Target, a DUF3140 domain-containing protein from Actinomycetes: MAESHVSDELWEEFHAVVNMTSRELADWMVVEASDGGTAVAPDSPELEVGEQVVQILGKRRTDLTPDDIDTMRHVVEQVRTVRGDEPEPEAYDDDVRRMLMSFGHDPLKPAEA
Starting binder, a 76-residue minibinder: MRPETRMARLARALREANERIIREYEEAGKPIYRLLIRFNASALRRILAKYPDELTEEERREVEEELRKAEEALAQ

The site is a largely helical face of the target with a greasy centre and an acidic surround. Target residues Pro45, Val49, Val82, Met99 and Phe103 supply most of the nonpolar surface, and Thr71, His74, Gln78 and Thr81 add a mildly polar strip. Around them sit target acids: Glu46, Glu48, Asp67, Asp70, Glu77, Glu86, Asp93 and Asp95. The starting binder covered this face with two helices. From helix 1, Leu10 sat against target Val82 and Met99, while Arg9 paired with target Glu86. From helix 2, Ile32, Leu35, Leu36, Phe39 and Ala43 filled the nonpolar centre, with Arg38 and Lys50 facing target acids Glu48 and Asp95. Tyr51, just past helix 2, hydrogen-bonded to target Asp93 and Asp95.

The structures and the binding outcomes described here all come from computation; nothing was measured, and none of it should be taken as an experimental finding. Each trial was compared with the parent sequence, meaning the best design up to that point.

The first trial made one mutation, Ile32 to Glu, early in helix 2. With it introduced, the predicted verdict for binding was a large impairment, and the parent sequence stayed as it was. Ile32 had rested against target Thr71. Glu32 instead placed a negative charge near target Asp67 and Asp70, and binder Leu36 lost its contact with target Phe103. Repulsion between like charges probably explains much of the loss.

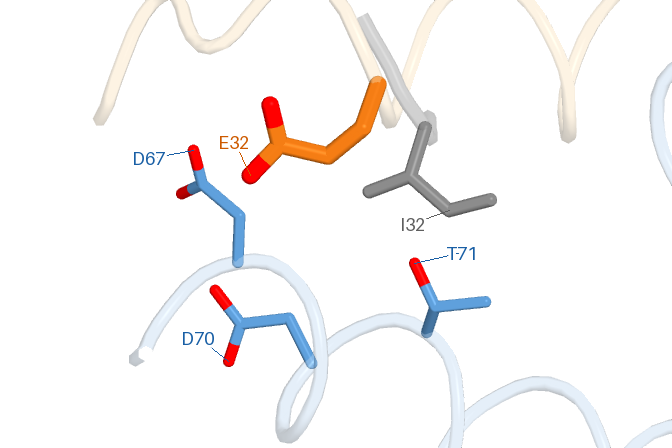
Ile32 to Glu on the binder, with the old side chain in gray, the new one in orange and target residues Asp67, Asp70 and Thr71 in blue. Dashes in these pictures mark polar contacts in a single prediction; the text goes by what most predictions agree on, which may be fewer bonds.

The second trial paired Leu35 to Met, in the middle of helix 2, with Tyr51 to Ser. Where both were made, the binder's modelled affinity slipped, and neither was kept. Met35 still touched target Glu48 and Val49 and reached Gln52, but it gave up Pro45. Ser51 held no lasting contact, so the hydrogen bonds to target Asp93 and Asp95 were gone. The small serine was probably too short to replace the tyrosine, though the pair was never separated.

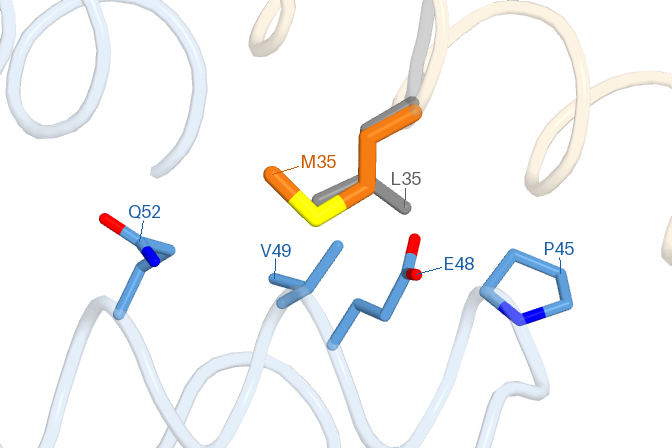
Leu35 to Met on the binder, near target residues Pro45, Glu48, Val49 and Gln52.

The third trial combined Ala13 to Asn, in helix 1, with Arg46 to Leu, late in helix 2. For this variant, predicted target affinity was higher than the parent's, and both mutations were carried forward. Ala13 had made only slight contact with target Thr81; Asn13 hydrogen-bonded to that residue's backbone and lay against it. Leu46 kept the contact with target Asp95 that Arg46 had made. Binder Met7 also gained a contact with target Asp93, while Tyr51 lost its hydrogen bond there. The polar asparagine offers a plausible reason for the gain, but the two mutations were not tested apart.

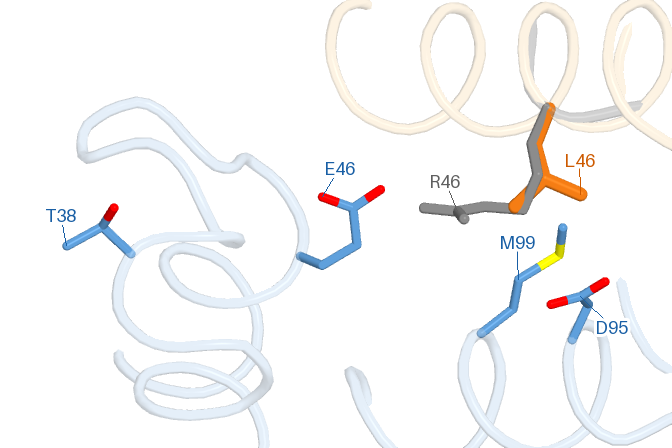
Arg46 to Leu on the binder, near target residues Thr38, Glu46, Asp95 and Met99.

The fourth trial joined Ile21 to Leu, in helix 1, with Ile32 to Gln. With both introduced, the computed verdict was impairment, and the parent sequence was retained. Position 21 touched target His74 only lightly before and after. At position 32, the isoleucine's contact with target Thr71 gave way to faint ones with Gln52, Asp67 and Asp70. A polar amide was probably a poor substitute for a nonpolar side chain here, even without the charge of Glu32.

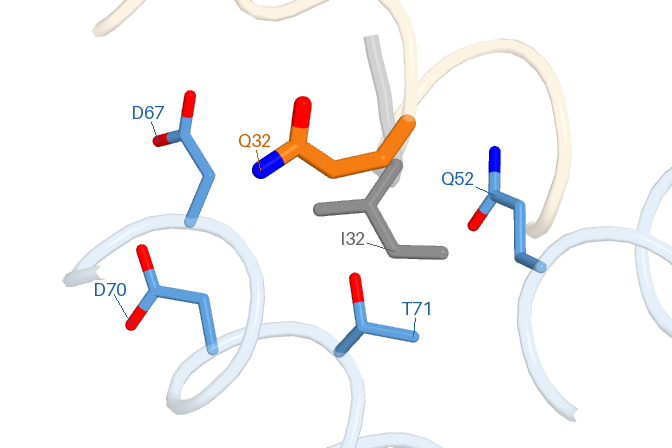
Ile32 to Gln on the binder, near target residues Gln52, Asp67, Asp70 and Thr71.

The fifth trial made Ile32 to Val together with Leu46 to Lys. Where these were made, the binder's expected affinity slipped, and both were dropped. The contacts hardly changed: Val32 still met target Thr71, and Lys46 still lay against target Asp95. They therefore do not account for the loss. Valine is smaller than isoleucine, so slightly poorer filling is possible, but the pair leaves the cause open.

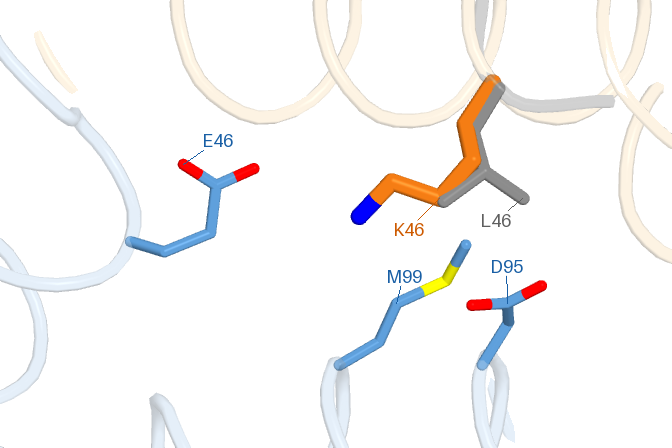
Leu46 to Lys on the binder, near target residues Glu46, Asp95 and Met99.

The sixth trial set Ile21 to Leu beside Leu36 to Arg, the latter in the middle of helix 2. For this variant, predicted affinity was far lower than the parent's, and neither mutation was kept. Leu36 had lain between target His74 and Phe103. Arg36 hydrogen-bonded to His74 and formed a salt bridge with target Glu77, but lost Phe103; binder Glu24 also lost its hydrogen bond to His74. The new polar contacts apparently did not repay the cost of putting a charge in a nonpolar spot, although Ile21 to Leu may have contributed.

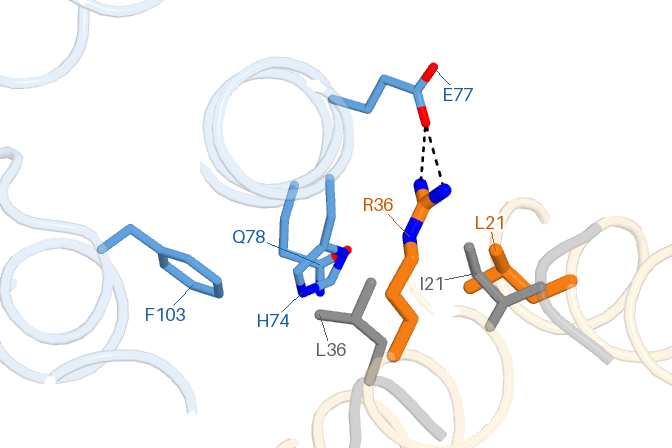
Leu36 to Arg and Ile21 to Leu on the binder, near target residues His74, Glu77, Gln78 and Phe103.

The seventh trial combined Met1 to Ser, at the binder's free end, with Ala17 to Lys, in helix 1. With both introduced, the predicted verdict was improvement, and both joined the parent sequence. Position 1 had no lasting target contact in either form. Ala17 had touched target Thr81; Lys17 kept that contact and added a hydrogen bond to target His74 and a salt bridge with Glu77. A positive charge beside a target acid is a likely source of the gain, though the mutations were only tried together.

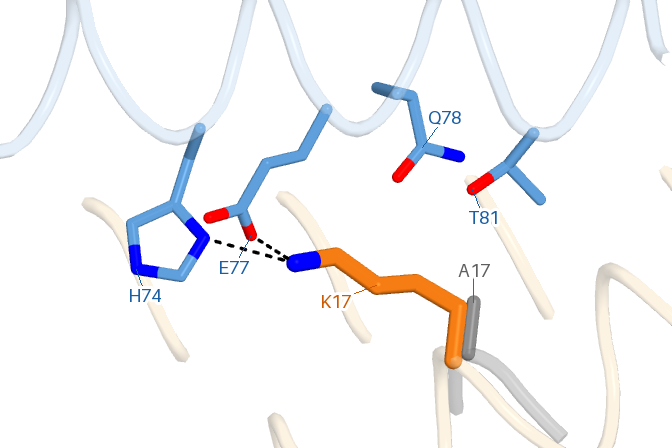
Ala17 to Lys on the binder, near target residues His74, Glu77, Gln78 and Thr81.

The eighth trial made Met7 to Phe and Leu14 to Asn, both in helix 1. Where these were made, the binder's modelled affinity fell steeply, and the parent sequence stood. Met7 had rested on target Asp93, and Leu14 had lightly touched target Gln78, Thr81 and Val82. The model gave no trustworthy placement for the variant, so its new contacts cannot be read. Swapping a nonpolar leucine for a polar asparagine may have weakened the helix packing, but that is only a guess.

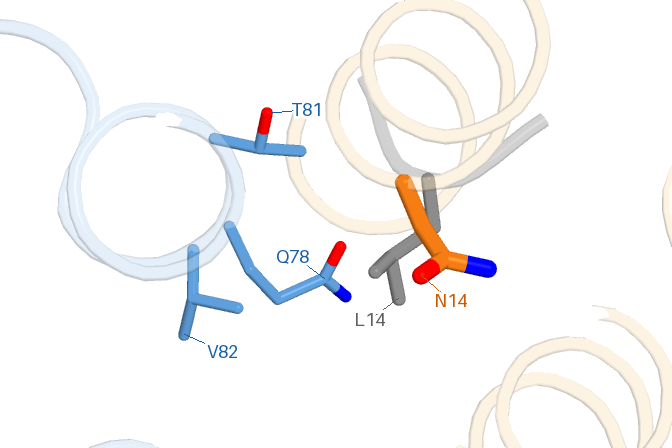
Leu14 to Asn on the binder, laid onto the earlier design's pose, near target residues Gln78, Thr81 and Val82.

The ninth trial made a single mutation, Phe39 to Ile, in helix 2. For this variant, predicted target affinity was similar to the parent's, and the phenylalanine was retained. Phe39 had met target Pro45, Glu46, Met99 and Phe103. Ile39 kept all of these but Met99 and added Val49, while binder Leu46 picked up Met99. Arg38 lost its salt bridge with target Glu48, and Arg6 gained one with Glu86. One nonpolar side chain probably stood in for another, with the small gains and losses roughly cancelling.

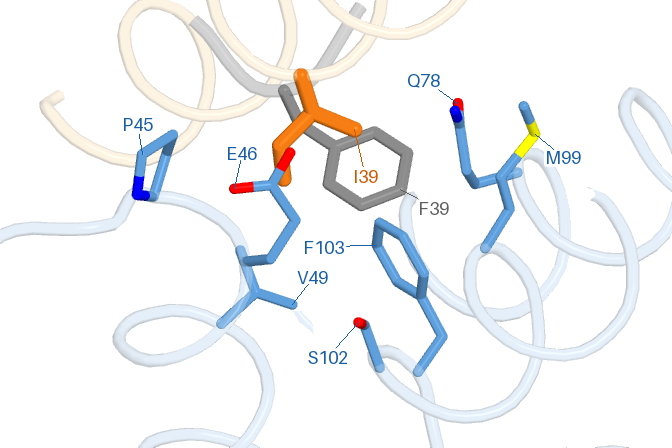
Phe39 to Ile on the binder, near target residues Pro45, Glu46, Val49, Gln78, Met99, Ser102 and Phe103.

The tenth trial joined Lys17 to Gln with Tyr51 to Trp. With both introduced, the computed verdict was impairment, and neither was kept. Gln17 stayed on target Thr81 and hydrogen-bonded to Gln78, but lost the salt bridge with Glu77 and the hydrogen bond to His74. Trp51 moved from target Asp95 to Asp93 without a hydrogen bond. Elsewhere, Asn13 let go of Thr81 and Leu10 of Met99, while Arg6 and Lys50 gained salt bridges with Glu86 and Asp93. Losing the charge at 17 and the hydrogen bond at 51 may both have mattered.

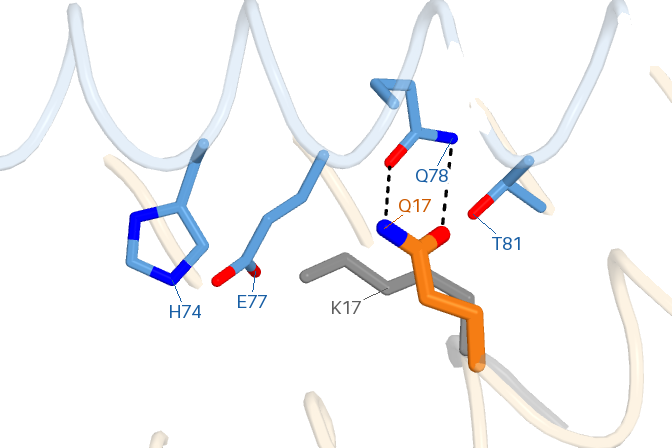
Lys17 to Gln on the binder, near target residues His74, Glu77, Gln78 and Thr81.

The eleventh trial tested Arg38 to Tyr, in helix 2, alone. Where it was made, the binder's predicted affinity slipped, and the arginine stayed. Arg38 had paired with target Glu48, hydrogen-bonded to the backbone of Asp43 and rested on Pro45. Tyr38 kept Pro45 and touched Glu46, but made neither polar contact. An uncharged ring probably could not replace a positive charge facing an acid.

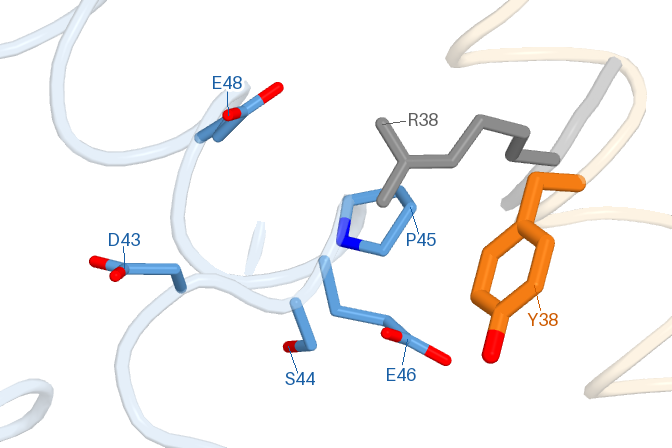
Arg38 to Tyr on the binder, near target residues Asp43, Ser44, Pro45, Glu46 and Glu48.

The twelfth trial combined Arg6 to Tyr with Asn13 to Leu, both in helix 1. For this variant, modelled affinity was lower than the parent's, and both were set aside. Arg6 had lightly touched target Glu90 and Ala91; Tyr6 turned to Val96 instead. Leu13 lost the hydrogen bond to the backbone of target Thr81 and kept only a faint contact. Leucine's lack of polarity probably counted against it, but the share due to Tyr6 is unknown.

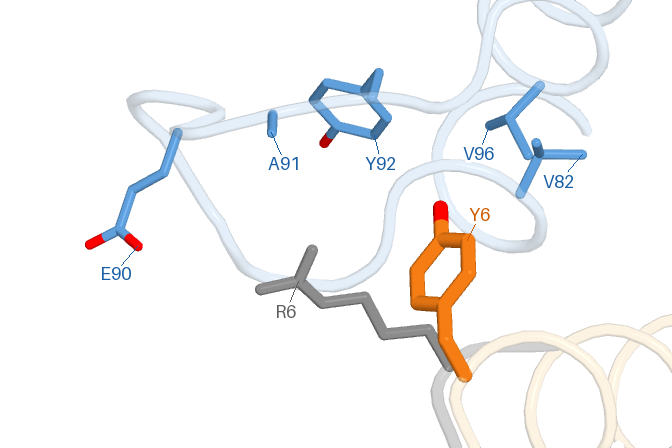
Arg6 to Tyr on the binder, near target residues Val82, Glu90, Ala91, Tyr92 and Val96.

The thirteenth trial made Asn40 to Leu and Leu46 to Phe, both in helix 2. With the two introduced, the predicted verdict was severe impairment, and the parent sequence was unchanged. Asn40 had hydrogen-bonded to target Gln78, and Leu46 had lain against Asp95. Again the model placed the variant too uncertainly for its contacts to be read. Leucine cannot make the asparagine's side-chain hydrogen bond, which may be part of the reason.

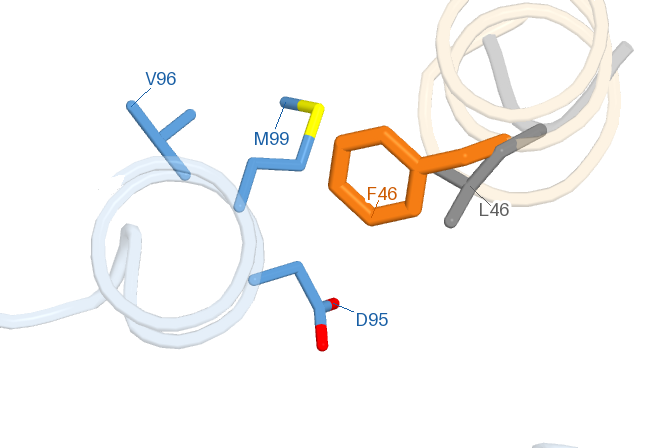
Leu46 to Phe on the binder, near target residues Asp95, Val96 and Met99.

The fourteenth trial changed Glu4 to Met, in the loop before helix 1. Where it was made, the binder's expected affinity climbed, and the mutation was carried forward. Neither side chain had a lasting target contact. Arg6 now lay against target Glu86 and Leu36 against Gln78, but these small shifts do not clearly explain the gain.

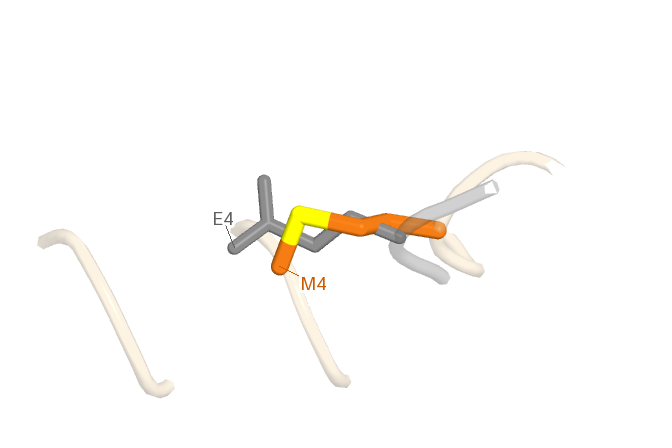
Glu4 to Met on the binder, with no target residue close enough to be drawn.

The fifteenth trial tested Lys17 to His alone. For this variant, predicted target affinity was similar to the parent's, and the lysine was kept. His17 still touched target Thr81 and exchanged the salt bridge with Glu77 for a hydrogen bond to Gln78. Arg6 lost its contacts with Ala91, and Leu36 its contact with Gln78. A polar ring apparently served about as well as the charge.

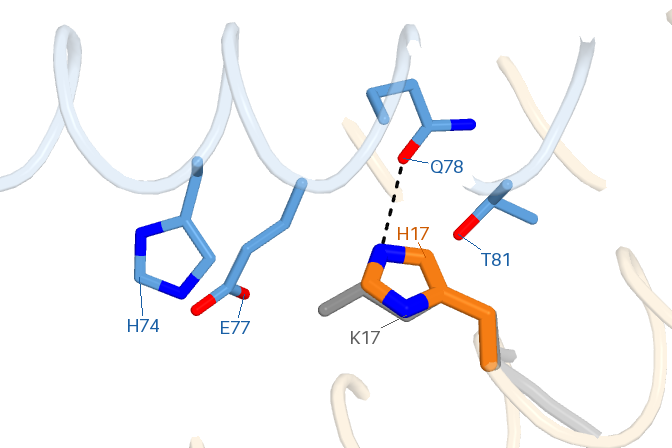
Lys17 to His on the binder, near target residues His74, Glu77, Gln78 and Thr81.

The sixteenth trial returned to position 38 with Arg38 to Leu alone. With it introduced, the computed verdict was a large impairment, and the arginine stayed. Leu38 kept its contact with target Pro45 but lost the salt bridge with Glu48, and Arg6 drew away from Ala91. The missing positive charge is the likeliest reason.

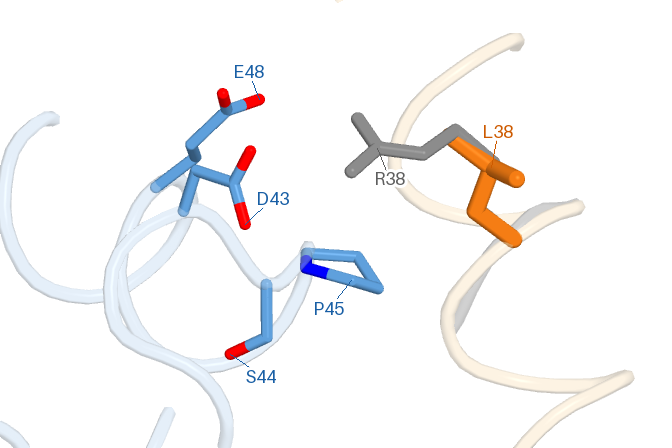
Arg38 to Leu on the binder, near target residues Asp43, Ser44, Pro45 and Glu48.

The seventeenth trial paired Met7 to Arg with Arg38 to Asp. Where both were made, the binder's modelled affinity slipped, and neither was kept. Arg7 gained a salt bridge with target Asp93, and Lys17 a hydrogen bond to His74. Asp38 held on to Pro45 but lost the salt bridge with Glu48. A negative charge near that acid was probably unfavourable, and the new pairing at position 7 did not make up the difference.

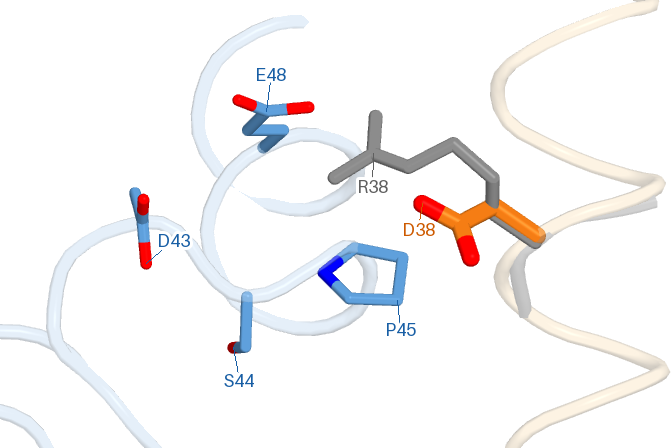
Arg38 to Asp on the binder, near target residues Asp43, Ser44, Pro45 and Glu48.

The best design overall was therefore the parent sequence from the fourteenth trial, carrying Met1 to Ser, Glu4 to Met, Ala13 to Asn, Ala17 to Lys and Arg46 to Leu. It was predicted to bind far better than the starting binder.

Final binder: SRPMTRMARLARNLREKNERIIREYEEAGKPIYRLLIRFNASALRLILAKYPDELTEEERREVEEELRKAEEALAQ

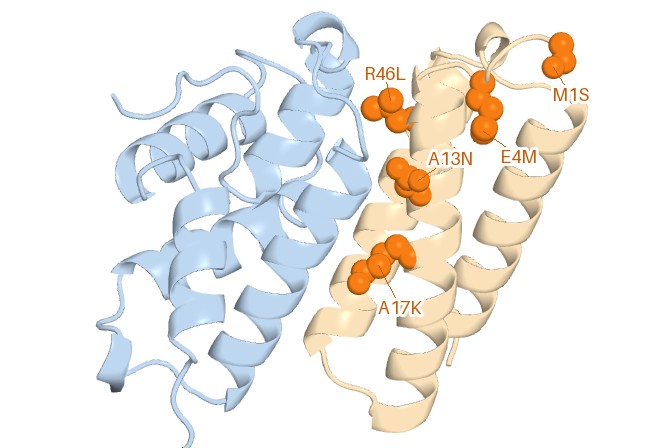
The whole final complex, with the target in pale blue, the binder in pale orange and the side chains that differ from the start as orange spheres.

For the next binder against this target, the predictions favor a nonpolar core on helix 2 framed by well-placed polar and positive side chains. Position 32 favors isoleucine: glutamate alone was strongly disfavored, and glutamine and valine also lost ground, though each had a partner mutation. Leucine at 35 and 36 is the safer choice, since methionine and arginine appeared only in losing pairs. Position 39 tolerates either phenylalanine or isoleucine, so it seems to need nonpolar bulk rather than an aromatic ring.

Position 38 gives the clearest lesson. Arginine, facing target Glu48, outperformed tyrosine and leucine in single tests, and aspartate fared worse in a pair. The salt bridge itself may not be essential, because it disappeared in the Phe39 to Ile variant without a predicted penalty.

On helix 1, asparagine at 13 suits the backbone of target Thr81, and lysine at 17 suits the area around Glu77, though histidine did about as well there. Both entered in pairs, so their separate worth is uncertain. Leucine at 46 was part of an improving pair, while lysine and phenylalanine there belonged to losing ones. Tyrosine at 51 is worth keeping for its hydrogen bonding to target Asp95, with the same caution about serine and tryptophan. What to avoid above all is negative charge facing the target's acids, and charge or polarity in the nonpolar centre. The gain from methionine at 4, far from any target contact, is a reminder that the contacts do not explain everything.